The starting design is an 88-residue minibinder that rests its second helix against a peptidoglycan-binding domain-containing protein from Streptomyces. All structures and binding effects here are computed, not measured.

Target: FGPATRTATAAFQRSHGLAADGIIGPKTWNKLVNGTKTTTTAPSAPTTPAPGNGRLTERQALAQLAAAGIKAPVGRTSLAGVRARTIQGVIALKKASRDCTIVITGGTESGHSTRGNHSHANGYKLDLRTRDEGQCLTHWIKTTQRKGAPRGTDARWHGSLNGVSAEYVYEVPRSGGVHWDITFI

Starting binder: MEELKELAKILDELVKVLKDVPAKIRQKIRNLVASILLAIEELEEGKISEEEFKKIFNEKLDKLIEIISKYINDPEIIEVLKKISEYR

In silico complex, binder last:
């Protein structure tokens, strides 16, 4: 690997919460791999590897996003253990929206609801910005996707993008800002 | 209501004519347009006042003028921007 590859790797580490120890070493790698093994007991996880929706490392997810023109997540957002179809889904969203800016504000980090099988922790959900840089995407979702019944008081839309099912909830959280809570299956 | 529908059509036209604009500039313009379109929706739903809408519209329009005048010489894009500006 050349010097430019090393520099890009370091930038990946600094851009997410797992960079607290500052290295891609056995501990960082083991956390990502063990997170996948810990969650293989989730419903519908096969005993044999199912191609196409395994958990990604942080590095793998970031590389796929960067190749699609999607910047690293903001804040202490983690992508460690995010599902491959979740990343495929947000990339399809970037393309279908004709290159709206996508700002990822939530992923697999702790602090999200663990209810249900398709949770943030299980790698099926991303939070995306609704306002500011996210206005293009917000308008696109509301005008192109099918509006469904709300989730509680939060409005909800549905669609399918290149074989990835997407559920979009315009979430007004108890604390923090309004965001898109999107589930990719 | 009829005036806002016409404005929304002209805003959509602006997005369609951005074909030769660099992606970074196109994304910024699309985001400003989307902000206005969402504000139209909120005004029509009664979620914001006309005064709040005018504030949003003027702010986003000023930013559209700034970006387009700085980076774009395409007369078709400038003509569409002029149409939008008539709603100020």

Along that helix, Arg26 and Gln27 engage target Asp99, while Arg30 and Asn31 hydrogen-bond to the target's backbone. Binder Ala34, Leu37 and Leu38 gather around target His139, and binder Glu41 forms a salt bridge with target Lys142. Each variant is built on, and compared with, the best design so far, called the template.

## Variant 1

Changing alanine 23 to asparagine, asparagine 31 to glutamine and leucine 37 to methionine makes predicted affinity much lower. The binder cannot be placed reliably. Its Asn31 had hydrogen-bonded to the backbone of target Asp132, Gln135 and Cys136, and the longer glutamine may overshoot.

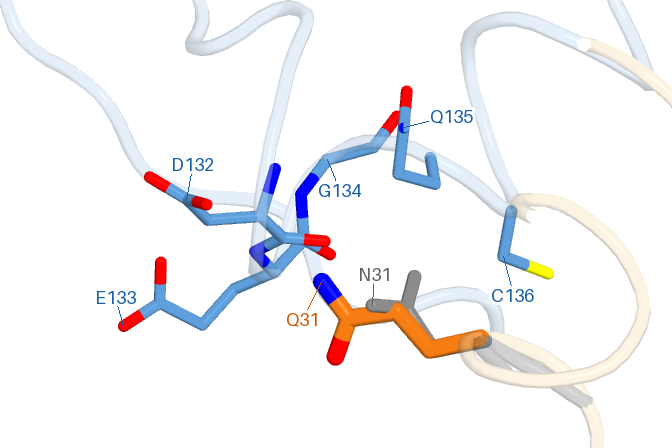
Asparagine 31 (gray) to glutamine (orange), overlaid on the template's pose beside target Asp132 through Cys136 (blue). Only one of the repeated predictions is pictured each time, with dashes for its possible hydrogen bonds; some don't hold up in repeat predictions, and the text doesn't count them.

## Variant 2

With arginine 26 to methionine and leucine 38 to alanine, predicted affinity is far lower. No dependable pose emerges. Methionine lacks the charge that paired with target Asp99, and alanine is probably too small to cover target Gln135, Thr138 and His139 as leucine does.

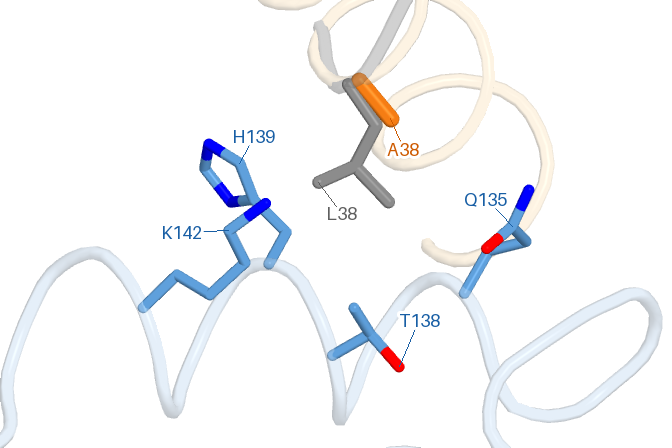
Leucine 38 to alanine, overlaid near target Gln135, Thr138 and His139.

## Variant 3

Aspartate 12 to phenylalanine, lysine 16 to isoleucine and valine 17 to asparagine give higher predicted affinity, and this becomes the template. None of the old residues held a steady contact. Now Phe12 lies against target Cys136 and His139, and Ile16 against target Arg98, while Asn17 stays clear. As the pose shifts, binder Glu13 gains a salt bridge to Arg98 and binder Arg26 loses its own to Asp99. Recruiting the first helix plausibly explains the gain.

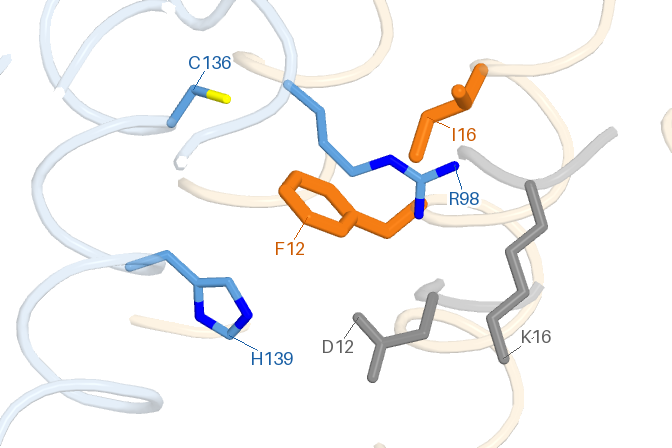
Aspartate 12 to phenylalanine and lysine 16 to isoleucine, with target Arg98, Cys136 and His139.

## Variant 4

After alanine 34 to methionine, leucine 38 to lysine and glutamate 41 to methionine, predicted affinity is much lower. The placement is uncertain. Added bulk and charge may disrupt the fit against target Gln135 and His139, and methionine cannot keep the salt bridge to target Lys142.

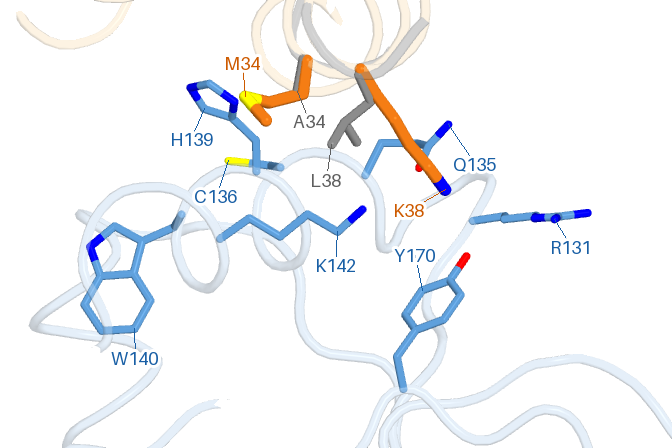
Leucine 38 to lysine and alanine 34 to methionine, overlaid near target Gln135, His139 and Lys142.

## Variant 5

Isoleucine 16 to proline, lysine 19 to phenylalanine and alanine 34 to valine leave predicted affinity far lower. Pro16 still meets target Arg98, Val34 still meets target Gln135 and His139, and Phe19 finds no partner. The pose shifts, however, and binder Asn31 no longer lies against target Glu133. Proline may distort the first helix, or branched valine may crowd the interface.

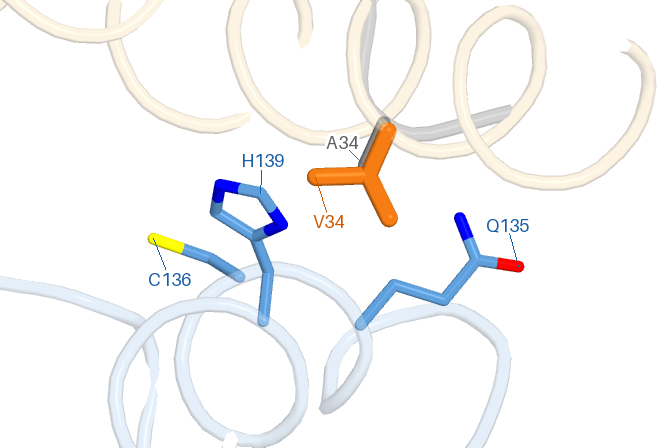
Alanine 34 to valine, with target Gln135, Cys136 and His139.

## Variant 6

This variant changes alanine 23 to threonine, arginine 30 to methionine and isoleucine 72 to valine. Predicted affinity is higher, and all three carry forward. Position 30 trades hydrogen bonds to the backbone of target Ser97 and Arg98 for contact with target Cys100, while keeping Cys136. Flexible, nonpolar methionine plausibly suits these cysteines, though its effect is not isolated. Thr23 only grazes target Asp99, and Val72 makes no lasting contact. Binder Arg26 regains its salt bridge, while Glu41 loses its own.

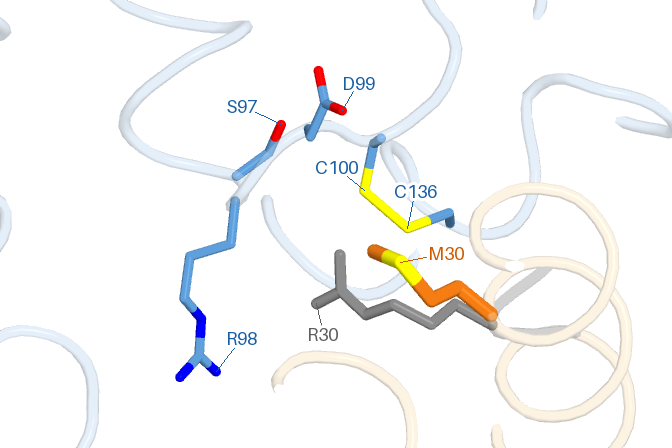
Arginine 30 to methionine, with target Ser97 through Cys100 and Cys136.

## Variant 7

With isoleucine 16 to lysine, leucine 18 to proline and glutamine 27 to serine, predicted affinity is about the same, so the template stays. Lys16 makes a backbone hydrogen bond with target Arg98, and Ser27 keeps the bond to target Asp99's backbone. Binder Glu13 loses its salt bridge, perhaps offset by new hydrogen bonds from binder Asn17 and Arg26 to Arg98.

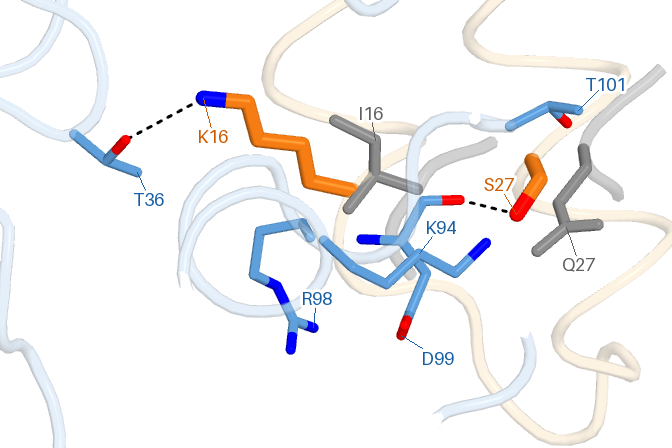
Glutamine 27 to serine and isoleucine 16 to lysine, near target Arg98 and Asp99.

## Variant 8

Glutamate 6 to isoleucine, glutamate 13 to glutamine and asparagine 31 to threonine yield much lower predicted affinity. No trustworthy pose is found. Position 6 had no stable contact, but Gln13 gives up the charge facing target Arg98, and Thr31 is probably too short to reproduce asparagine's hydrogen bonds.

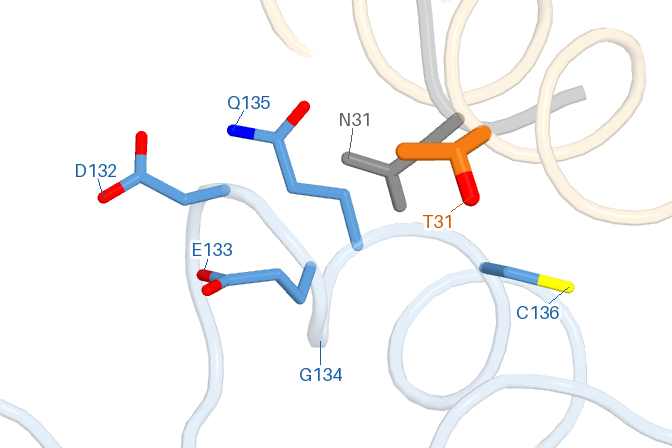
Asparagine 31 to threonine, beside target Asp132 through Cys136.

## Variant 9

On changing isoleucine 10 to lysine, phenylalanine 12 to asparagine and asparagine 31 to histidine, predicted affinity is far lower. The binder's position is unresolved. It loses the aromatic ring that met target Cys136, and histidine may fit poorly where asparagine's compact amide bonded to the target's backbone.

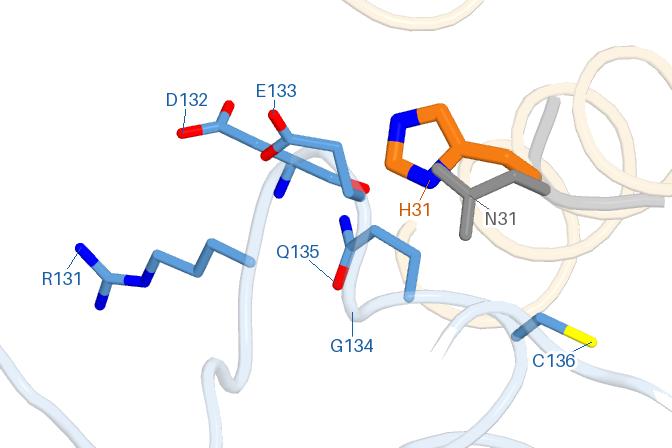
Asparagine 31 to histidine, overlaid near target Arg131 through Cys136.

## Variant 10

Serine 35 to alanine and glutamate 42 to aspartate bring higher predicted affinity, and both enter the template. Ala35, like serine, only brushes target Gln135, and position 42 remains out of steady contact. Binder Asn31 moves a hydrogen bond from the backbone of target Asp132 to that of Glu133. The contacts do not clearly explain the gain, though alanine's preference for helices may help.

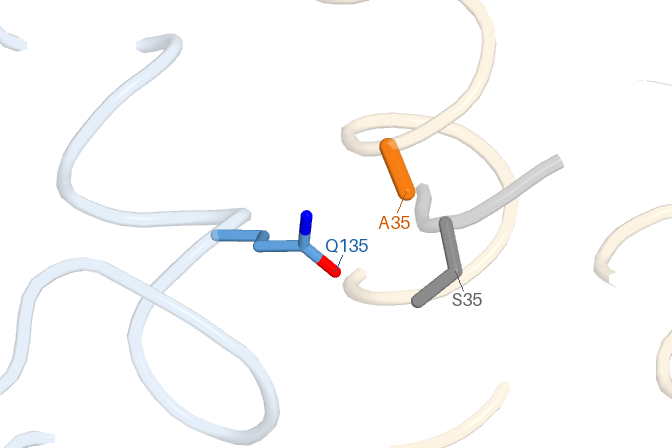
Serine 35 to alanine, beside target Gln135.

## Variant 11

The changes are phenylalanine 12 to asparagine, arginine 26 to tyrosine and alanine 35 to serine. Predicted affinity is much lower, and no convincing pose results. Losing the ring against target Cys136, losing the salt bridge to target Asp99 and restoring serine could each contribute.

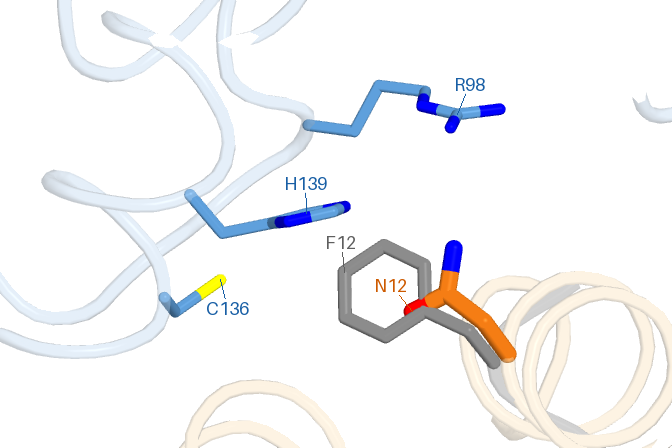
Phenylalanine 12 to asparagine, overlaid near target Arg98, Cys136 and His139.

## Variant 12

Asparagine 31 to aspartate, alanine 34 to valine and leucine 38 to aspartate send predicted affinity far lower. The binder has no clear placement. Aspartate matches asparagine's shape, but its side chain cannot donate hydrogen bonds to backbone carbonyls. At position 38, it also puts a charge where leucine covered target Thr138 and His139, which is probably costly.

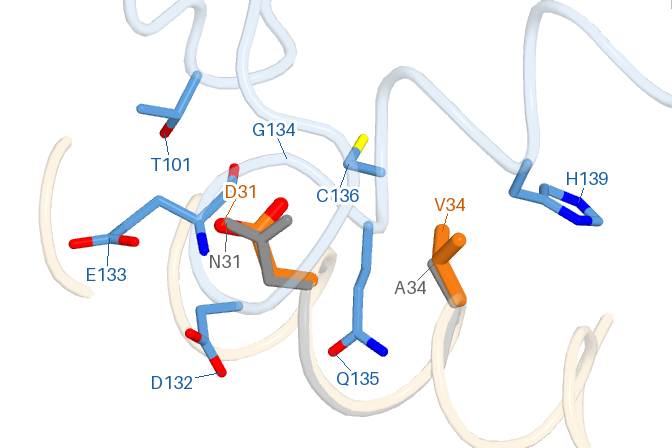
Asparagine 31 to aspartate and alanine 34 to valine, overlaid near target Glu133, Gln135, Cys136 and His139.

## Variant 13

With leucine 37 to glutamate, leucine 38 to phenylalanine and glutamate 76 to proline, predicted affinity is much lower. The pose is unreliable. Both leucines had leaned on target His139, where a charge or a bulky ring may fit badly. Proline could also disturb the binder's fourth helix.

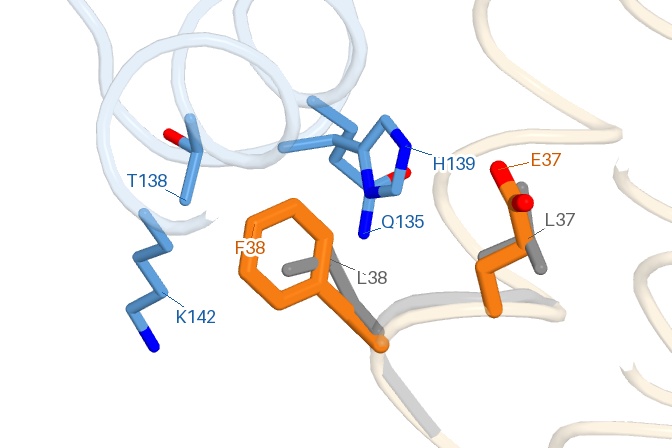
Leucine 38 to phenylalanine and leucine 37 to glutamate, overlaid near target Gln135, Thr138 and His139.

## Variant 14

Glutamine 27 to valine and glutamate 76 to isoleucine leave predicted affinity essentially unchanged, and the template is kept. Val27 rests against target Asp99 instead of hydrogen-bonding to it, while Ile76 has no target partner. Binder Glu13 loses its salt bridge, but binder Arg26 gains a bond to target Arg98's backbone, possibly compensating.

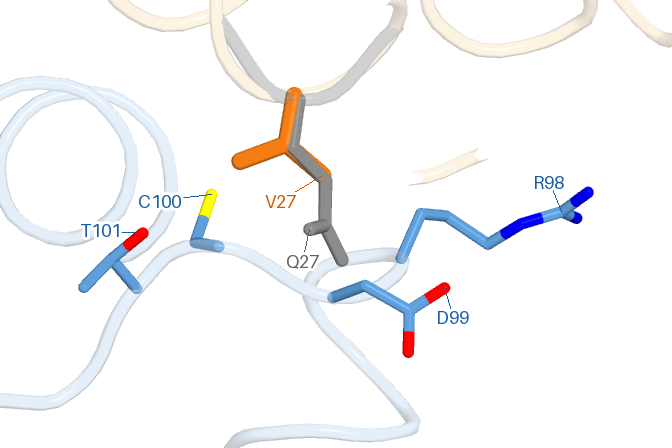
Glutamine 27 to valine, with target Arg98 through Thr101.

## Variant 15

Changing isoleucine 10 to tyrosine and leucine 38 to histidine makes predicted affinity far lower. Tyr10 loses a faint contact with target Ile24. His38 keeps leucine's partners and adds hydrogen bonds to target Gln135 and His139, while binder Glu13 loses its salt bridge. The contacts alone do not explain the drop, but the new bonds may not repay taking polar histidine out of water.

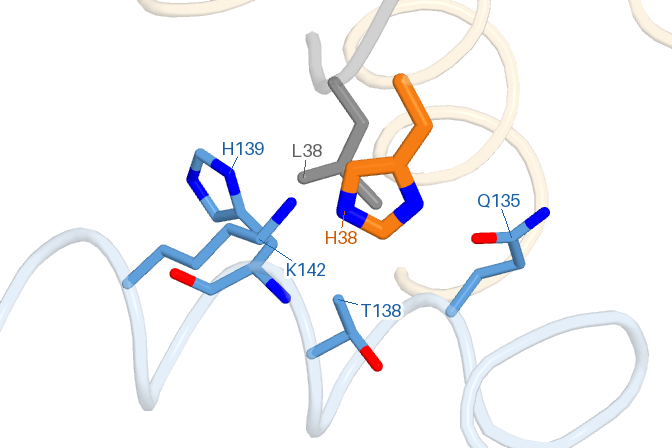
Leucine 38 to histidine, with target Gln135, Thr138, His139 and Lys142.

## What the predictions favor

Variant 10 is the best design, with predicted affinity far higher than the start and a confidently modelled interface. It combines the changes from variants 3, 6 and 10.

Final binder: MEELKELAKILFELVINLKDVPTKIRQKIMNLVAAILLAIEDLEEGKISEEEFKKIFNEKLDKLIEIISKYVNDPEIIEVLKKISEYR

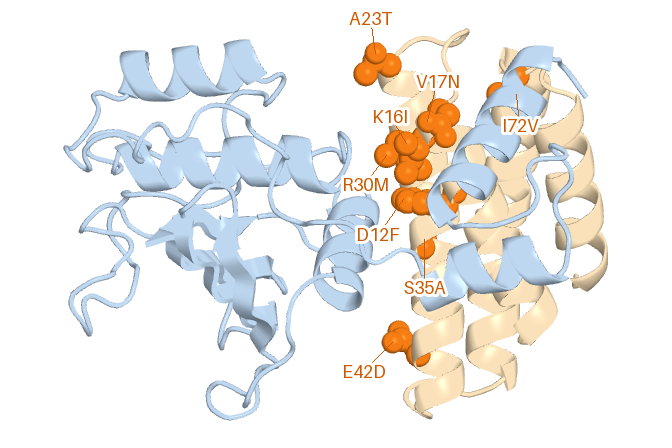
The final complex, with the target pale blue, the binder pale orange and side chains that differ from the start as orange spheres.

Because changes always came in groups, each position's preference is an inference. The predictions favor asparagine at binder position 31, bonding to the backbone of target Glu133, Gln135 and Cys136, with small Ala34 and aliphatic Leu37 and Leu38 around target His139. Every variant that alters any of these has much lower predicted affinity.

They also favor nonpolar Phe12 and Met30 against target Cys136, and helix-friendly Ala35 at the edge. Target Arg98 and Asp99 appear more accommodating: binder Glu13 and Arg26 supply opposite charges, yet either salt bridge can lapse without a net predicted loss, and binder positions 16 and 27 accept some alternatives.

The changes to avoid appear to be replacing Asn31, enlarging Ala34, making position 12 small and polar, adding proline within helices, and putting small, charged or aromatic side chains in place of Leu38.